A lysine on a helix of the target, a bacterial tetratricopeptide repeat protein, lay between two heavy-chain loops of the starting antibody Fv. All structures and binding changes described here were computed, and none was measured.

Target sequence: EDLSPSINLAHAYNAIGGVYDLLEKDSKSFEYYQKALKQFKIYGNLKAQALAYNNLGLLMQRQGNIKDALDFMLQAQEIFESEQEV

Starting Fv: VH: EVKLEESGGGLVQPGGSMKLSCATSGFTFNITGVDWVRQSPEKGLEWVAEIWIFGSLTATYYAESVKGRFTISRDDSKRRVYLQMNTLRAEDTGIYYCTGDSPYGPFMAYWGQGTLVTVSA VL: DVVMTQTPLSLPVSLGNQASISCRSSQSLVYDEGNTVLHWYLQKPGQSPKLLIYKVSNRESGVPDRFSGSGSGTDFTLKISRVEAEDLGVYFCSQPLHDPPTFGSGTKLEIK

Numbering is sequential along each chain, and antibody residues are marked heavy-chain or light-chain. That lysine, the target's Lys41, met CDR-H2 and CDR-H3. Nearby, Lys38 formed salt bridges with heavy-chain Glu50 and light-chain Asp99. CDR-H2 also covered a hydrophobic patch around the target's Phe30, Leu37 and Phe72, while the light chain gathered around its Tyr43.

The first candidate changed heavy-chain phenylalanine 54 to arginine and light-chain asparagine 35 to aspartate. The bottom line was essentially unchanged predicted binding. In CDR-H2, the phenylalanine had filled the hydrophobic patch, whereas arginine only grazed Phe72 and Gln75. The aspartate stayed against Tyr43 without asparagine's hydrogen bond. New packing elsewhere may have compensated, but neither substitution was kept.

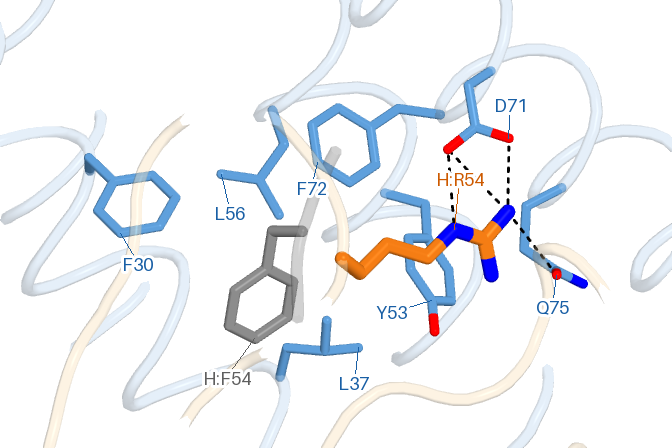
Heavy-chain phenylalanine 54 to arginine near Phe30, Leu37 and Phe72, with the old side chain gray, the new one orange and target residues blue. Only one of the repeated predictions is pictured each time, with dashes for its possible hydrogen bonds; only those that persist from model to model count as bonds in the text.

With heavy-chain tyrosine 104 changed to serine and light-chain histidine 98 to phenylalanine, the Fv was predicted to be a roughly equivalent binder. Serine was too short to keep the CDR-H3 tyrosine's contacts with the target's Leu46, Ile79 and Ser82. The light-chain phenylalanine sat more fully against Pro5, perhaps offsetting that loss. The starting Fv remained the working design.

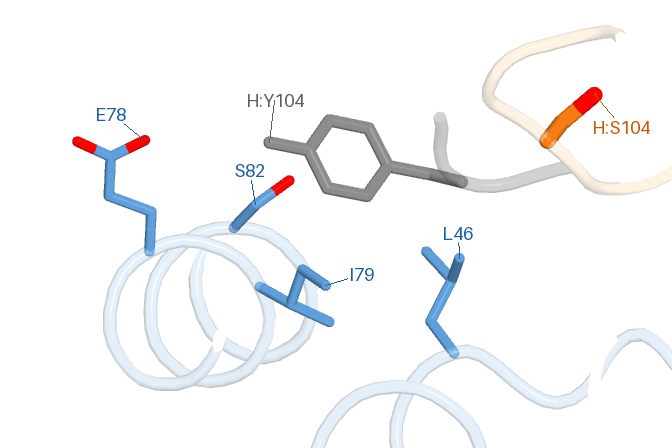
Heavy-chain tyrosine 104 to serine, with the target's Leu46, Ile79 and Ser82.

Light-chain asparagine 35 to leucine and aspartate 99 to arginine yielded a far looser predicted binder and were discarded. No reliable pose emerged. Leucine could not make the side-chain hydrogen bond to Tyr43, and arginine put a positive charge where aspartate had paired with Lys38. Since that hydrogen bond had been lost harmlessly before, charge repulsion seemed the likelier cause.

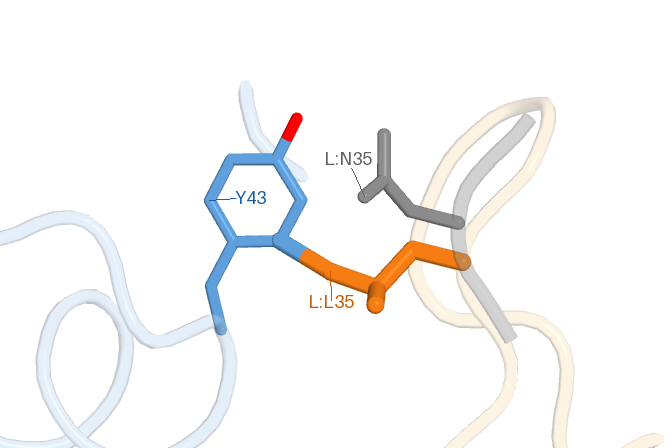
Light-chain asparagine 35 to leucine, beside the target's Tyr43.

For heavy-chain phenylalanine 54 to leucine with tyrosine 104 to phenylalanine, the verdict was greatly improved predicted binding. Leucine kept Phe30, Gln34 and Phe72 but gave up Leu37 and Leu56, and heavy-chain Trp52 now reached Leu37. The ring at 104 held its contacts and added Glu78. Both side chains may have fitted their greasy surroundings more comfortably, though neither could be credited alone. This became the working design.

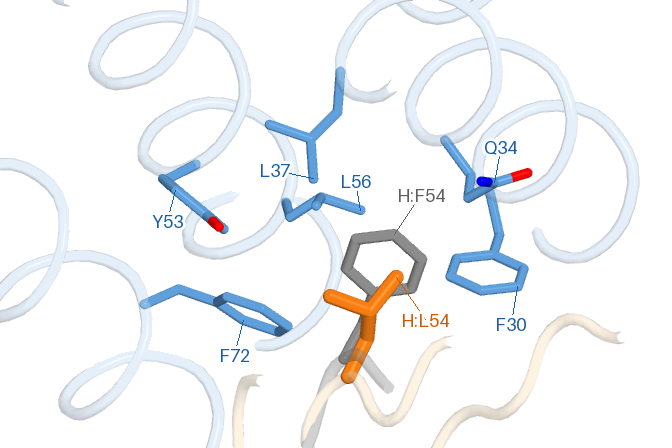
Heavy-chain phenylalanine 54 to leucine, among the target's Phe30, Gln34, Leu37 and Phe72.

Once heavy-chain tryptophan 52 to phenylalanine and aspartate 101 to serine were installed, the model gave a superior binder. The smaller ring let go of Gln34 but still lay against Leu37, Lys38 and Lys41. Serine hydrogen-bonded to Lys41, which aspartate had merely rested against, and the backbone of heavy-chain Pro103 gained bonds to Lys41 and Tyr53. CDR-H3 had apparently settled better around the lysine. Both substitutions were carried forward.

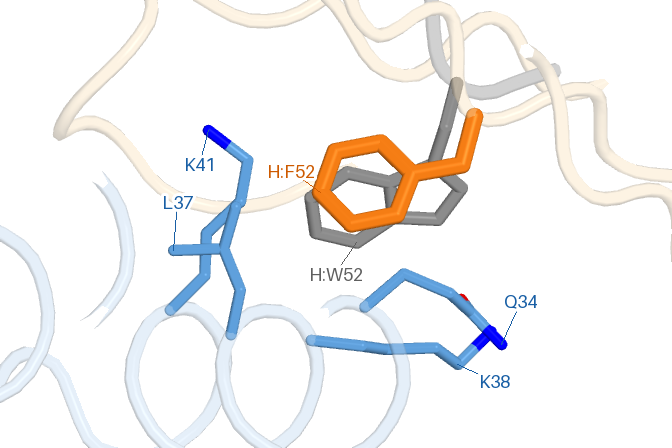
Heavy-chain tryptophan 52 to phenylalanine, with the target's Leu37, Lys38 and Lys41.

Applied next, heavy-chain threonine 58 to serine and light-chain leucine 97 to glutamate gave a tighter predicted binder, and both joined the working design. Position 58 still only brushed Phe30, and the CDR-L3 glutamate lay against Pro5 and Tyr43 as leucine had. These unchanged contacts did not explain the gain.

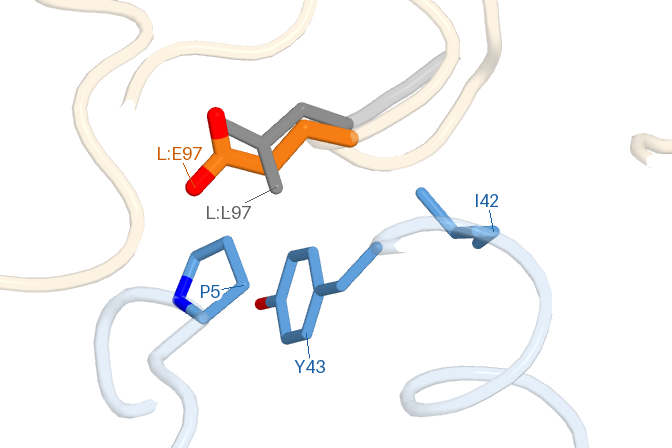
Light-chain leucine 97 to glutamate, with the target's Pro5, Ile42 and Tyr43.

Returning heavy-chain phenylalanine 52 to tryptophan, together with light-chain valine 30 to serine, came out as much poorer predicted binding. Tryptophan regained Gln34, but heavy-chain Leu54 lost Leu37 and heavy-chain Ser56 lost a hydrogen bond to Asp68. The larger ring, acceptable earlier, may now have displaced its neighbors. Light-chain position 30 had no lasting target contact either way, though it could have shaped CDR-L1. The pair was dropped.

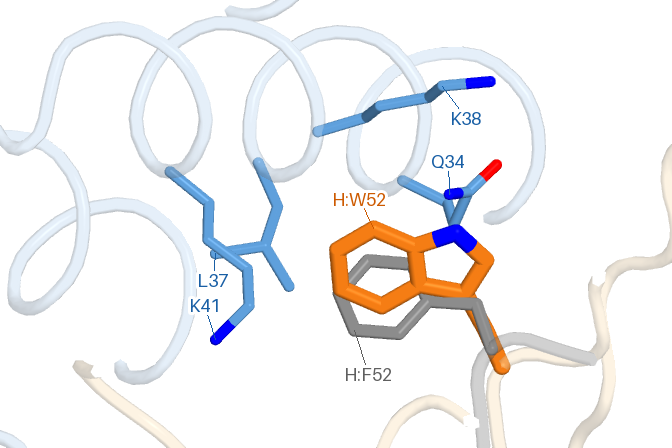
Heavy-chain phenylalanine 52 to tryptophan, with the target's Gln34, Leu37, Lys38 and Lys41.

Carrying heavy-chain serine 58 to arginine and glycine 105 to alanine, the Fv was expected to be a far inferior binder. It could not be placed confidently and was set aside. Serine had been peripheral, but the glycine's backbone had hydrogen-bonded to Lys41. Glycine permits backbone angles that other residues resist, so even a methyl group might have distorted CDR-H3, although the bulky arginine could also have been responsible.

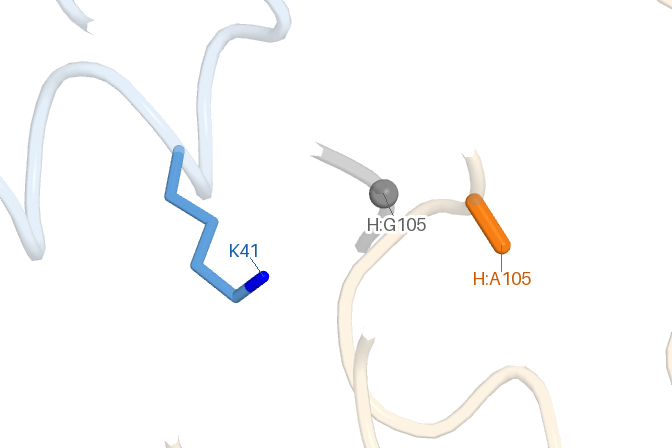
Heavy-chain glycine 105 to alanine near the target's Lys41, with the variant laid onto the earlier design's pose.

Heavy-chain leucine 54 to isoleucine plus serine 102 to proline produced a much looser binder in the prediction, and the working design stood. Isoleucine, which branches nearer the backbone, missed Leu37. Proline kept the backbone bond to Lys41, but neighboring heavy-chain Pro103 lost its bond to Tyr53, and CDR-H1 lost contacts with Asp71 and Phe72. Consecutive prolines may have made CDR-H3 too stiff to seat properly.

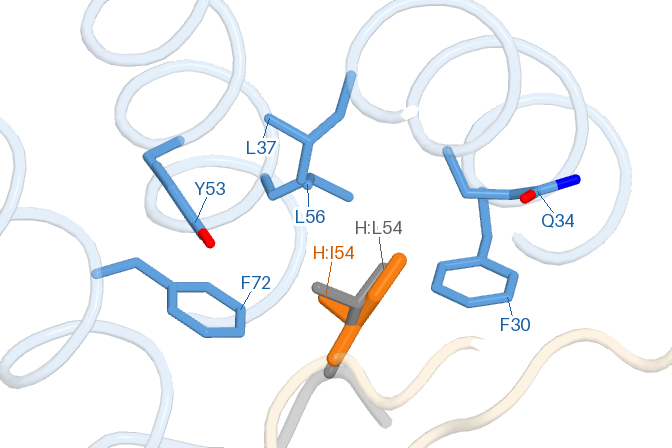
Heavy-chain leucine 54 to isoleucine, among the target's Phe30, Leu37 and Phe72.

The net result of heavy-chain serine 102 to arginine and proline 103 to glutamine was improved predicted binding. Both positions kept their backbone bonds to Lys41. Proline had rested on Gln75 and bonded to Tyr53 through its backbone; glutamine instead hydrogen-bonded to Gln75 and Glu78. An amide can both donate and accept hydrogen bonds, which plausibly suited this polar stretch of helix. The pair entered the working design.

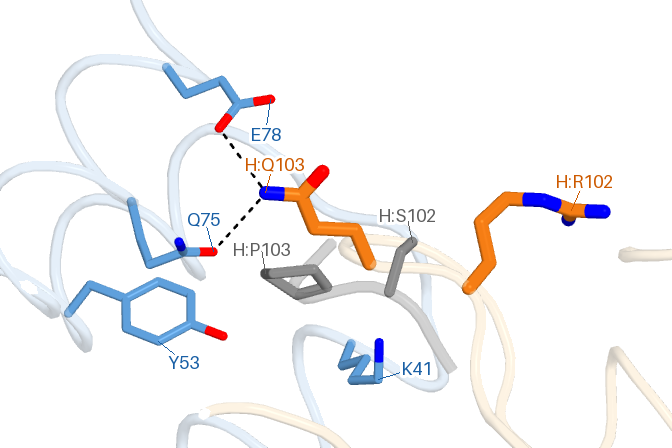
Heavy-chain serine 102 to arginine and proline 103 to glutamine, with the target's Lys41, Tyr53, Gln75 and Glu78.

With heavy-chain phenylalanine 104 to tyrosine and light-chain aspartate 32 to methionine in place, the candidate was modelled as an inferior binder and was not retained. Tyrosine preserved the ring's packing and added a hydrogen bond to Glu78. However, methionine left the aspartate's contact with Ile7 and only skimmed Asn8, while heavy-chain Ile31 came away from Tyr53, Asp71 and Phe72. Those losses apparently outweighed the new bond.

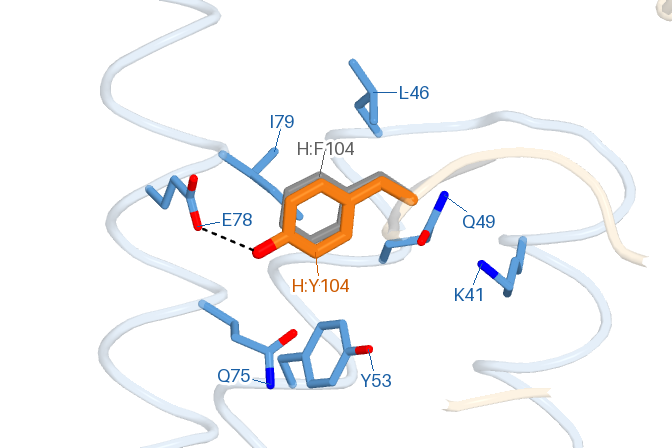
Heavy-chain phenylalanine 104 to tyrosine, with the target's Leu46, Tyr53, Glu78 and Ile79.

Heavy-chain serine 56 to arginine, combined with glutamine 103 to tyrosine, made for a far looser predicted binder and was rejected. Arginine kept the backbone bond to Asp68 but lost serine's side-chain bonds to Asn65 and Asp68. Tyrosine traded glutamine's bonds to Gln75 and Glu78 for contacts that included Tyr53 and Asp71. CDR-H1 lost its hold on those same residues, suggesting that the ring had crowded it out.

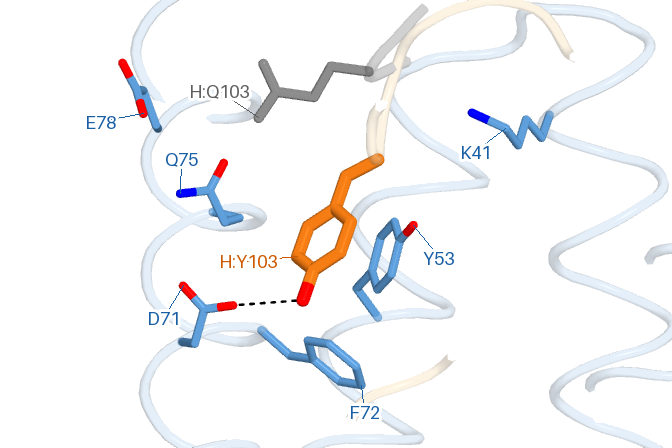
Heavy-chain glutamine 103 to tyrosine, with the target's Tyr53, Asp71, Gln75 and Glu78.

For heavy-chain isoleucine 31 to valine and serine 101 to arginine, the bottom line was far poorer predicted binding. No dependable complex was obtained, and neither was adopted. Valine shortened a side chain that had nestled among Tyr53, Asp71, Phe72 and Gln75. Arginine replaced a small hydrogen-bonding partner of Lys41 with a long, like-charged one, probably the more disruptive change.

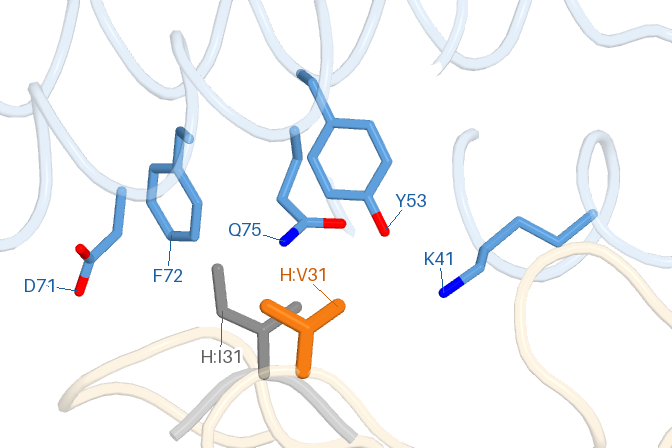
Heavy-chain isoleucine 31 to valine, with the target's Tyr53, Asp71, Phe72 and Gln75.

After heavy-chain phenylalanine 52 to tyrosine and phenylalanine 104 to tryptophan were introduced, the Fv was predicted to bind about equally well. Tyrosine covered Leu37 and Lys38 as before. Tryptophan kept Leu46, Glu78 and Ile79, exchanged Tyr53 for Ser82, and hydrogen-bonded to Gln75. Both sites seemed to accept these larger rings without profiting, so the phenylalanines stayed.

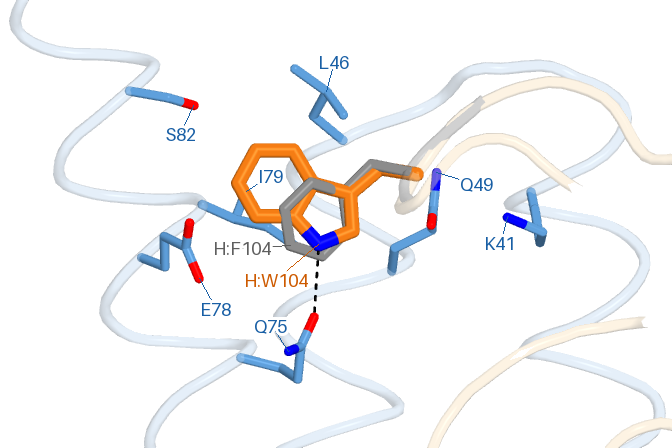
Heavy-chain phenylalanine 104 to tryptophan, with the target's Leu46, Gln75, Ile79 and Ser82.

Heavy-chain glycine 105 to glutamine and light-chain proline 96 to leucine yielded a much weaker predicted binder and were left out. The glycine's backbone bond to Lys41 vanished, and leucine scarcely reached Ile42, on which proline had rested. The Fv shifted on the target, pulling heavy-chain Ile31 from its niche. Both candidates that replaced this glycine fared badly, hinting that the loop needed it, though neither tested it alone.

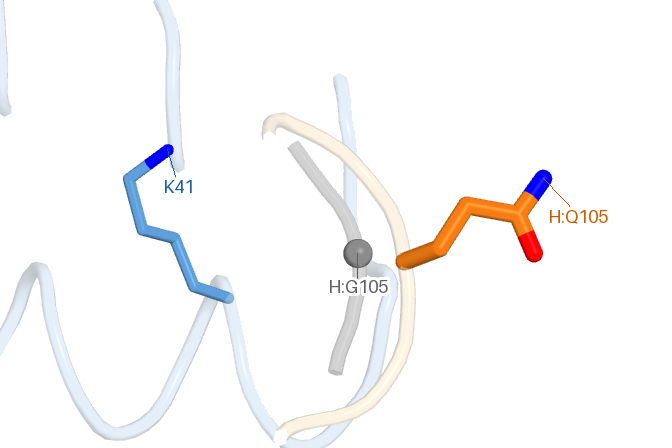
Heavy-chain glycine 105 to glutamine, beside the target's Lys41.

The best design overall carried heavy-chain Phe52, Leu54, Ser58, Ser101, Arg102, Gln103 and Phe104, with light-chain Glu97. It had a confidently modelled interface and was predicted to bind far better than the starting Fv.

Final Fv: VH: EVKLEESGGGLVQPGGSMKLSCATSGFTFNITGVDWVRQSPEKGLEWVAEIFILGSLSATYYAESVKGRFTISRDDSKRRVYLQMNTLRAEDTGIYYCTGSRQFGPFMAYWGQGTLVTVSA VL: DVVMTQTPLSLPVSLGNQASISCRSSQSLVYDEGNTVLHWYLQKPGQSPKLLIYKVSNRESGVPDRFSGSGSGTDFTLKISRVEAEDLGVYFCSQPEHDPPTFGSGTKLEIK

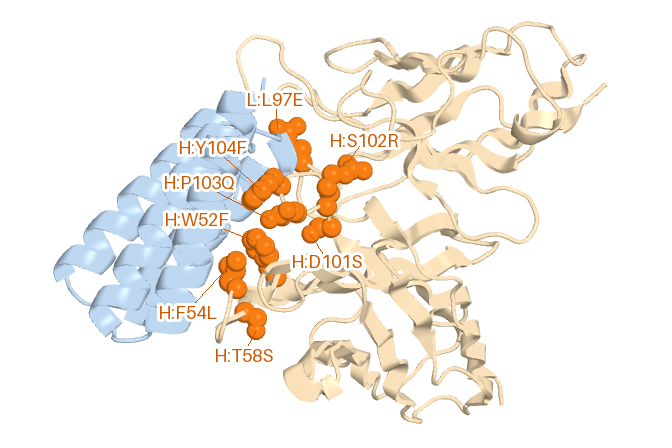
The whole final complex, with the target pale blue, the Fv pale orange and side chains that differ from the start as orange spheres.

For this target, the predictions favored a CDR-H3 that surrounded Lys41 with backbone hydrogen bonds, with a small serine at heavy-chain 101 and glycine at 105. They favored glutamine at heavy-chain 103 for Gln75 and Glu78, and an aromatic ring at 104 over Leu46 and Ile79, where phenylalanine sufficed. Elsewhere in the heavy chain, the preferred set was Ile31 against Tyr53 and Phe72, a single ring at 52 over Leu37, Leu54 on Phe30 and Phe72, and Ser56 bonded to Asn65 and Asp68. Heavy-chain Glu50 paired with Lys38, while light-chain Tyr31, Pro96 and Glu97 held the region of Ile42 and Tyr43.

Because substitutions came in pairs, the cautions were inferences. The predictions disfavored arginine at light-chain 99 or heavy-chain 101, near the target's lysines, and bulky replacements for heavy-chain Ser56, Gln103 or Gly105. They also argued against consecutive prolines in CDR-H3, and against new contacts that came at the expense of CDR-H1's hold on the target.